# A two-helix minibinder against a Sporomusa hemerythrin domain

Our starting design was a 68-residue minibinder, modelled with two helices lying across a hemerythrin domain-containing protein from Sporomusa.

Target: MADISNLTRQHKDIVELLDKLDAYSTPQQVEKNAFAISLLLGQLSGKINIHLSNEDRFVYPRLLKVNEAQTRQLSQQFSREMGGLVTVFNNFKGKYLSSVKINANAPAFLTELKEIAAAIKERINKEELLLYPLASAAN

Starting binder: EEEDEDEEYYEEDEEDELLEILFRSVFSDYRELLEEAKDDEEREEVLRILREDKRDIDYDFYEFEEEV

This is the structural model for those sequences.
């Protein structure tokens, strides 16, 4: 269970970065702080990528080996949904990873940031409530 | 038997490749941030954060290694 505990700690690190980003709630705050925001986005991207790599290495292989087809099907659904979220996040990063890009349309950045942050938090919640207990039971 | 040893060495090579891919993605992001830094203070801040992020990724990657 140490590996699930490590994955949960990584979730907290991601949420902390999202909470720091949430402090910028108006286009004016975004424009004044675009450099700091861009650094937070870089950190967030790195944390997400290593976390996903760890899930691919230590969570999904266990779930694909269980004899229960329903658990394997649920795991495939989680994997497909994650692929969709990764695509949305990478598109967001391509639009906004730099202060110049952020400042080109700060209101749109803020709207899209709120949307991706909510999606990431919802996914983390589903992982902790559904995916991780199944992986822990699978050993 | 030979397949087990080949798979073991191949598995270690794959982990090194995965970590290298992760670091390349990080370096690409921070290269863009460095190009936009306005002065030496911002450039040094980007480099400081890059070093911290790299250490965190390294730690997160290896924290799952089995203790002997």
């Amino acid at each position: 269970m140490a590996d699930i505990s490590n994955l949960t700690r990584q979730h907290k690190d991601i949420v902390e970065l999202l909470d720091k980003l949430d402090a910028y709630s108006t286009p004016q705050q975004v424009e004044k702080n675009a450099f700091a925001i861009s650094l937070l986005l870089g950190q967030l991207s790195g944390k997400i990528n290593i976390h996903l790599s760890n899930e691919d290495r230590f969570v999904y292989p266990r779930l694909l080996k269980v004899n229960e087809a329903q658990t394997r099907q649920l795991s495939q659904q989680f994997s497909r949904e994650m692929g969709g979220l990764v695509t949305v996040f990478n598109n967001f990063k391509g639009k906004y990873l730099s202060s110049v890009k952020i400042n080109a349309n700060a209101p749109a950045f803020l709207t899209e940031l709120k949307e991706i942050a909510a999606a990431i938090k919802e996914r983390i919640n589903k992982e902790e409530l559904l995916l991780y207990p199944l992986a822990s039971a699978a050993n | 038997e030979e397949e087990d040893e080949d798979e073991e060495y191949y598995e270690e090579d794959e982990e090194d490749e995965l970590l290298e891919i992760l670091f390349r993605s990080v370096f690409s992001d921070y290269r863009e941030l460095l190009e936009e830094a306005k002065d030496d203070e911002e450039r040094e801040e980007v480099l400081r954060i890059l070093r911290e992020d790299k250490r965190d990724i390294d730690y997160d990657f290896y924290e799952f290694e089995e203790e002997v």

On the binder's first helix, L22 rested against target N49, I50 and S53, while D29 and E32 paired with target K93 and K101. The second helix ran from target F35 and L39, past I50, to L7 and F58, where binder F64 sat.

Every structure and binding outcome here was computed, not measured. Each design was compared with the best so far, which we'll call the reference.

## E36K/E42D/V46I

This design was predicted to be strongly deleterious. At the end of the first helix, K36 lost the glutamate's hydrogen bonds to target S98 and S99, and may have been repelled by target K101. D42 and I46 kept their predecessors' contacts.

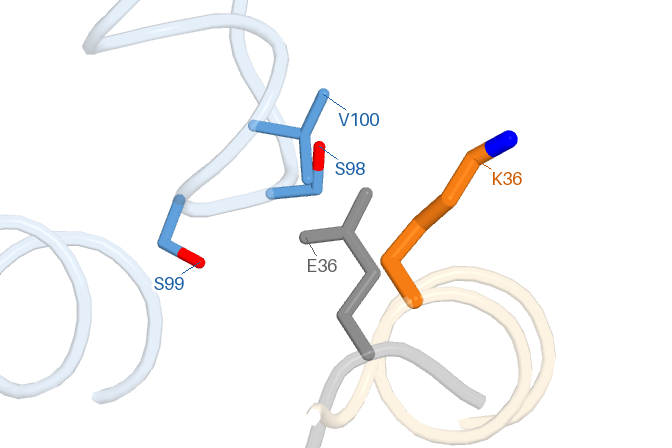
E36K beside target S98, S99 and V100, with the old side chain gray, the new one orange and target residues blue. The close-ups each come from a single predicted structure, whose polar contacts are dashed; some don't hold up in repeat predictions, and the text doesn't count them.

## E15Q/L33I/D60E/E67Q

These mutations were predicted to be beneficial, and all entered the reference. I33 extended its packing from target S38 to the hydrophobic F35, L39 and L97. The longer E60 bridged to target K47 as well as R9. Q67 reached target A2 and D3, while Q15 traded a salt bridge with target R57 for a hydrogen bond. No mutation can be credited alone.

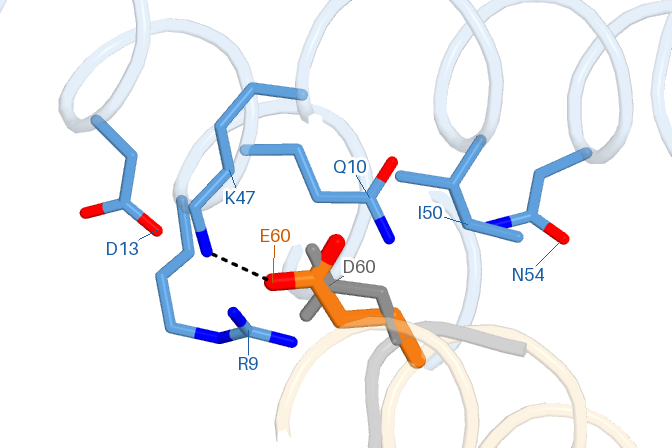
D60E among target R9, Q10, K47 and I50.

## Q15E/E60P/F61M/Q67I

The prediction here was strongly deleterious. E15 recovered its salt bridge, but P60 lost the charge pairing with target R9 and K47, and proline may have distorted the second helix. The binder shifted, with M61 leaving target I50 and R57, and I67 losing contact.

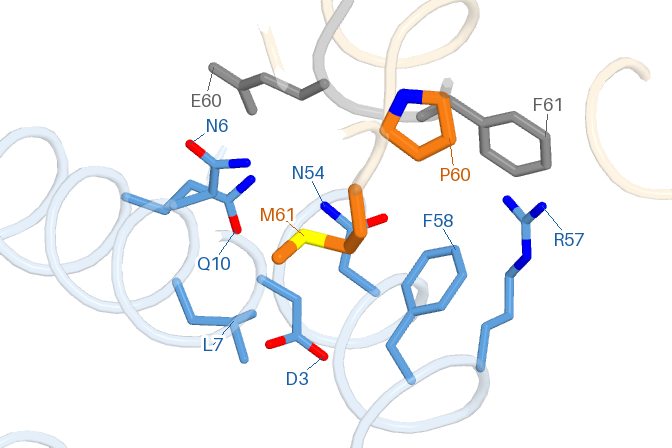
E60P/F61M near target N6, N54, R57 and F58.

## L18T/I33Y/E36T

These first-helix mutations were predicted to be strongly deleterious, and no reliable binding mode emerged. Tyrosine may have been too bulky for I33's place between target L39 and L97, and threonines favor helices poorly, but there were no contacts to check this against.

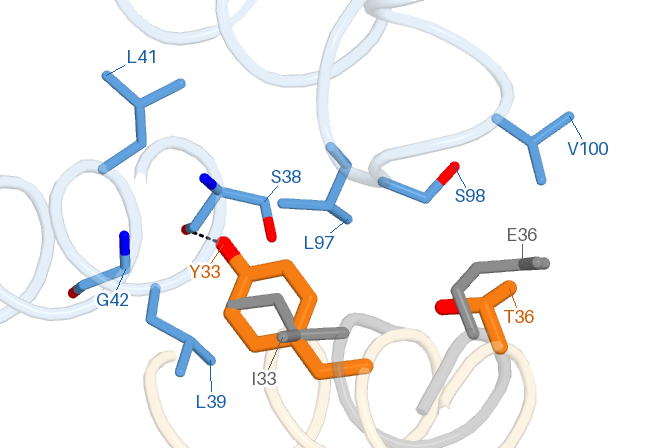
I33Y/E36T near target S38, L39, L97 and V100.

## V26N/I33M/E42I/I57N

This set came out as strongly deleterious in the prediction, again without a trustworthy placement. I57 had packed against target I50, and V26 had grazed target G46. Polar asparagines plausibly suited those spots poorly, although M33 and I42 also altered the contacts around target F35.

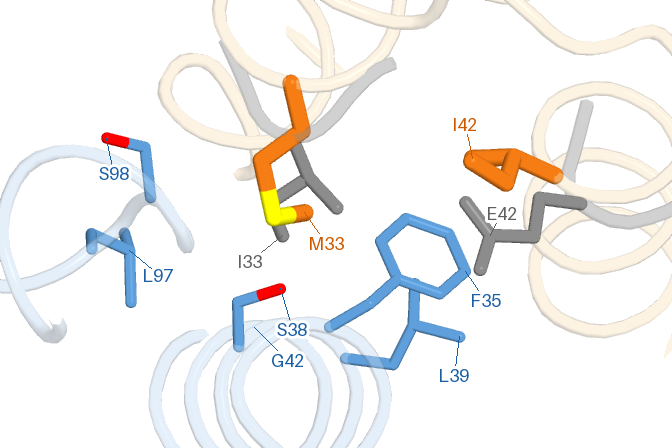
I33M/E42I beside target F35, S38 and L39.

## Y30F/V46T/F64M

Together these were predicted to be beneficial, and they were carried into the reference. F30 still covered target L39 and G42, without tyrosine's hydrogen bond. T46 kept target L39 but released F35. M64 held the same partners, including target L7 and F58, perhaps fitting them better through its flexibility. Binder E60 gained a hydrogen bond to target Q10 but lost K47. The contacts don't clearly explain the gain.

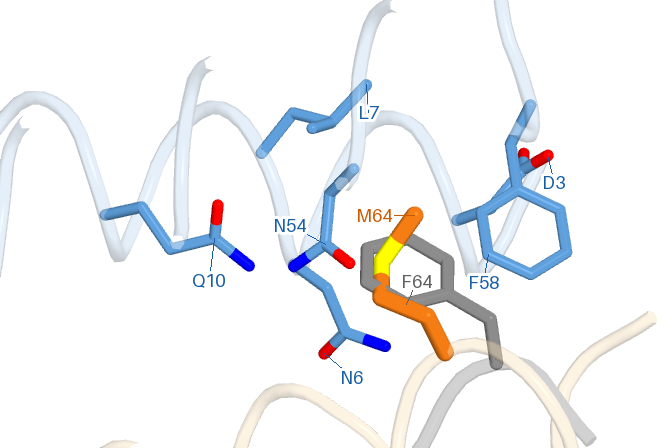
F64M among target N6, L7, N54 and F58.

## S25L/E36G/F61Y/V68L

This combination was predicted to be neutral, so the reference stayed. L25 gave up a hydrogen bond to target N49, while G36 made one through its backbone to target S99. Y61 and L68 kept their partners, suggesting some room for slightly larger side chains there.

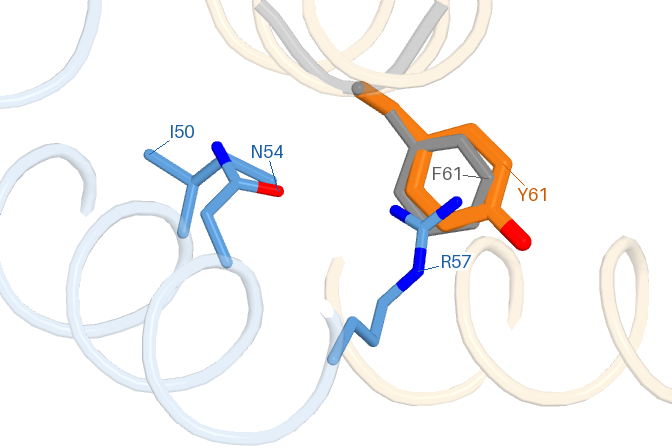
F61Y against target I50, N54 and R57.

## E32T/E36G/T46I/D56L

The predicted effect was strongly deleterious. T32 and L56 removed the salt bridges to target K101 and K47, I46 moved from target L39 to F35, and the binder shifted. Since G36 had also appeared in the neutral design, the lost charges seem likelier causes.

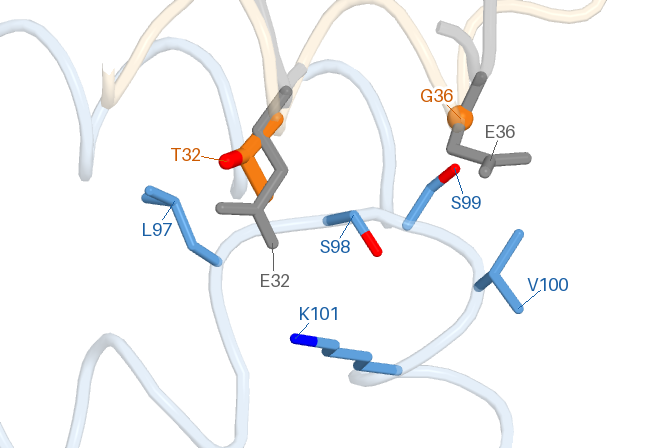
E36G/E32T beside target L97, S99 and K101.

## L18I/D29A/A37S

These mutations were predicted to be deleterious. Alanine could not replace D29's hydrogen bond to target S45 or its salt bridge to K93. In the binder's loop, S37 lost touch with target F35, whereas I18 still met target R57.

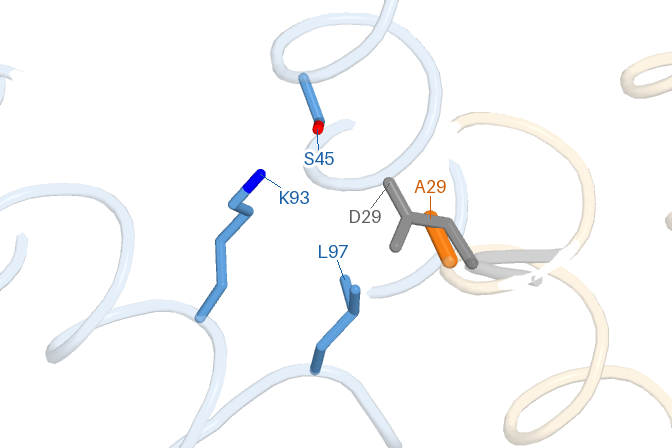
D29A facing target S45, K93 and L97.

## S25E/F30Y/M64Q/V68T

Here the model predicted a strongly deleterious change. Polar Q64 withdrew from target L7 and F58, and T68 also left F58, suggesting that this patch prefers hydrophobic cover. E25 lost the hydrogen bond to target N49, while Y30 bonded to the target's backbone at G42 and Q43.

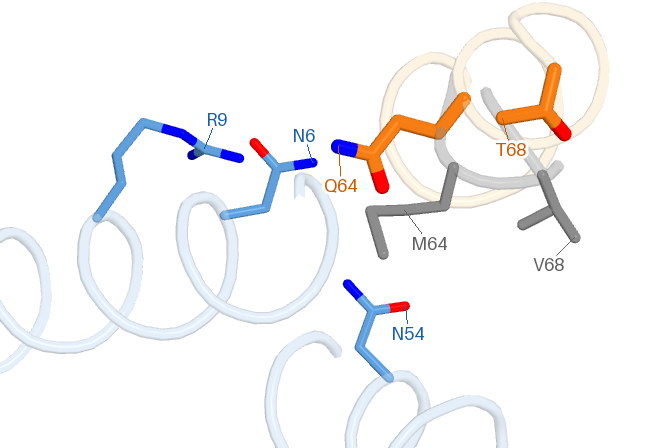
M64Q/V68T near target N6, R9 and N54, with the old binder overlaid on the new pose.

## L22F/D29E/E36Q/E42N

This design was predicted to be strongly deleterious and could not be placed with confidence. A ring may have crowded L22's seat on target I50, or the longer E29 may have misaligned with target S45 and K93. Neither idea could be separated from the charges removed at binder positions 36 and 42.

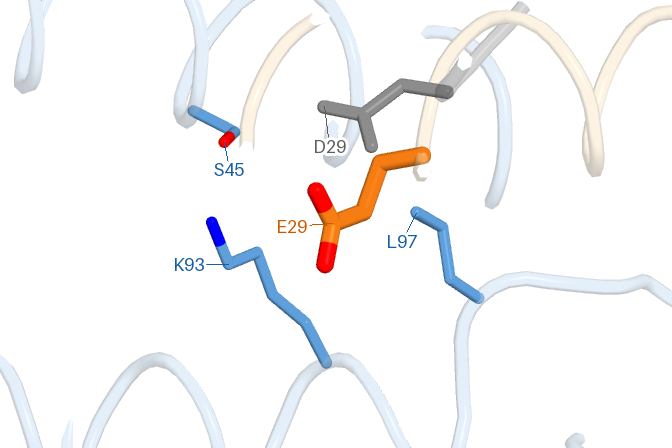
D29E near target S45, K93 and L97.

## L22Y/I33V/D53M/E63Y

A strongly deleterious effect was predicted. Y22 hydrogen-bonded to target S53 but no longer packed against I50, again hinting that a ring fits poorly here. V33 kept isoleucine's partners, M53 spread to target G46 and K47, and Y63 met target N6, so broader contact did not ensure a better prediction.

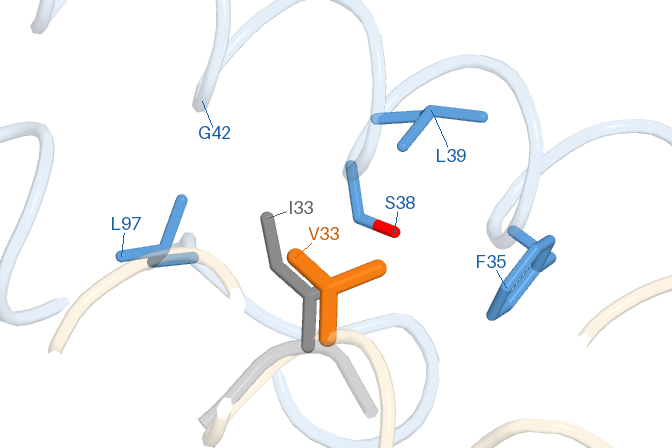
I33V among target F35, S38, L39 and L97.

## Q15E/D29Q/D53A

The outcome was predicted to be deleterious. Uncharged Q29, like alanine before it, lost the polar links to target S45 and K93. Binder E32 also lost its bridge to target K101, and A53 fell short of target Q43. Position 15 stayed marginal.

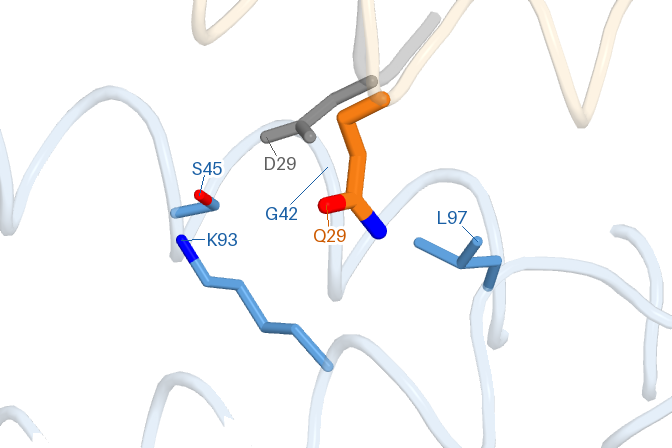
D29Q beside target G42, S45, K93 and L97.

## E32M/F61V/E63D/Q67N

These mutations were predicted to be strongly deleterious. M32 still lay against target L97 but could not pair with K101. The smaller V61 left target I50, probably costing hydrophobic burial, and the shortened D63 and N67 made little or no contact.

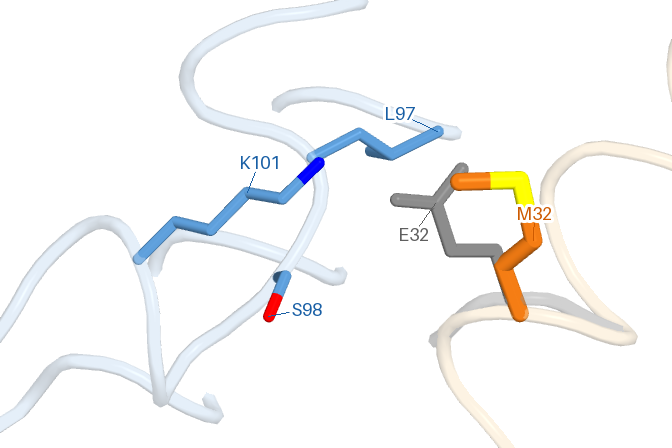
E32M near target L97, S98 and K101.

## A37S/Y59W/M64D/Q67V

The model predicted this set to be deleterious. D64 hydrogen-bonded to target N6 but lost L7, and brought a negative charge beside target D3, likely a poor exchange. S37 again left target F35 and V67 disengaged, although W59 gained packing against target R9.

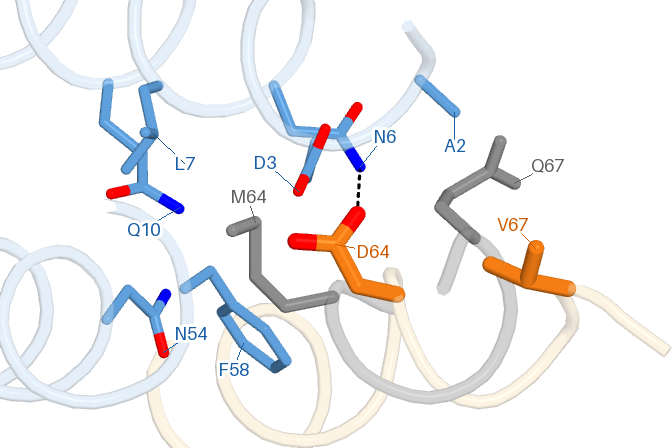
M64D/Q67V near target A2, D3, N6 and F58.

## E32V/T46I/E63K

This design was also predicted to be deleterious. V32 lost the bridge to target K101 and only brushed L97. K63 placed a positive charge near target R9, possibly adding to the cost, while I46 reached both target F35 and L39.

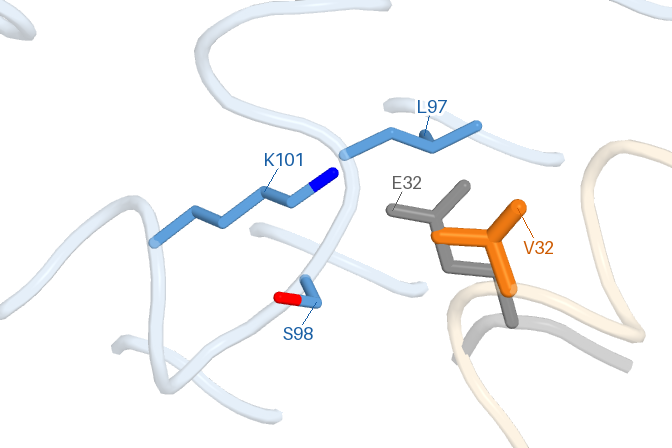
E32V beside target L97, S98 and K101.

## I33Q/D56Y/E60I/M64F

The prediction was strongly deleterious. Y56 and I60 gave up the salt bridges to target K47 and R9, and Y56's new hydrogen bond to target D13 apparently did not compensate. Q33 bonded to the target's backbone but left F35, and F64 missed target F58.

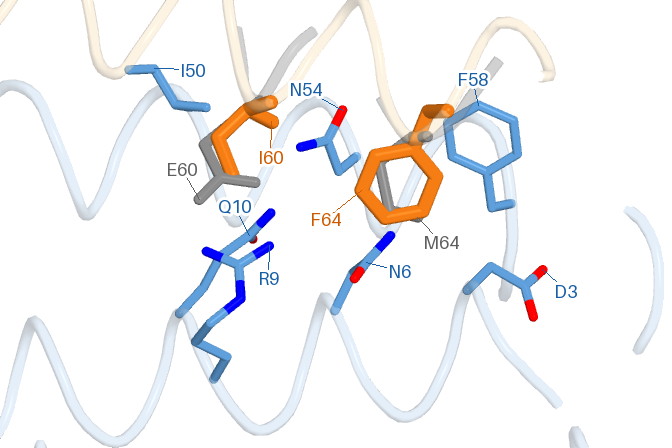
M64F/E60I among target N6, R9, I50 and F58.

## I33W/E60D/Q67V

These changes were predicted to be strongly deleterious. Bulky W33 reached target G42 but lost F35, as did binder A37. The shorter D60 kept its bridge to target R9 without the hydrogen bond to Q10, and V67 left target A2.

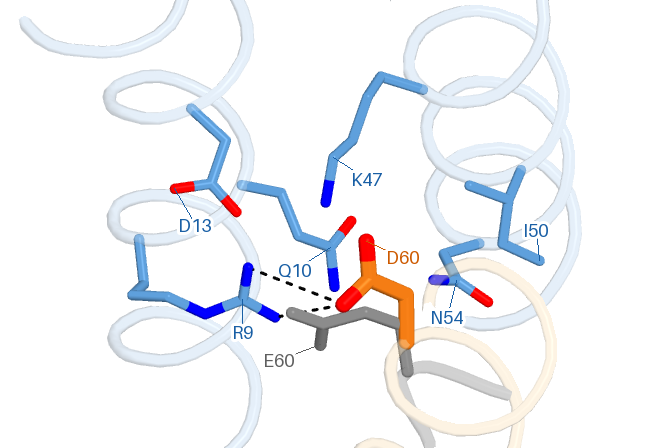
E60D among target R9, Q10, D13 and I50.

## What this target wants

The best design carried E15Q/Y30F/L33I/V46T/D60E/F64M/E67Q. It was predicted to bind far better than the start, with a confidently modelled interface.

Final binder: EEEDEDEEYYEEDEQDELLEILFRSVFSDFREILEEAKDDEEREETLRILREDKRDIDYEFYEMEEQV

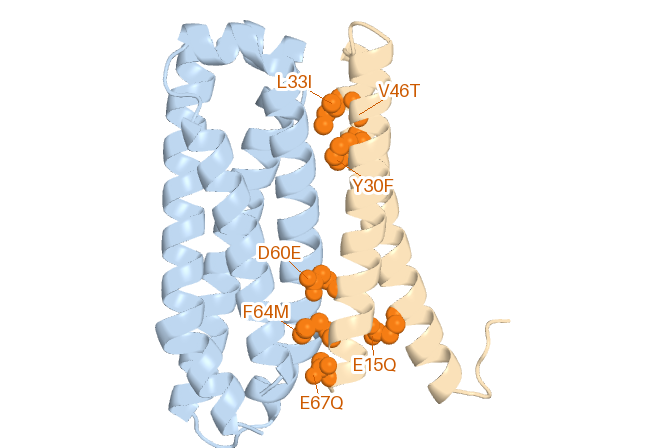
The final complex, with the target pale blue, the binder pale orange and mutated side chains as orange spheres.

Because mutations came in groups, single-position preferences remain inferences. The predictions favor moderately sized hydrophobic side chains on the binder: L22 and I57 against target I50, I33 among target F35, L39 and L97, and M64 against target L7 and F58. They favor rings at binder positions 30 and 61, over target G42 and I50 respectively, and alanine at 37 beside target F35.

Around that packing, they favor acids facing the target's basic residues: binder D29 with K93, E32 with K101, D56 with K47, and E60 with R9. They disfavor removing those charges, placing rings at binder positions 22 or 33, putting polar residues at 57 or 64, and introducing proline into the second helix.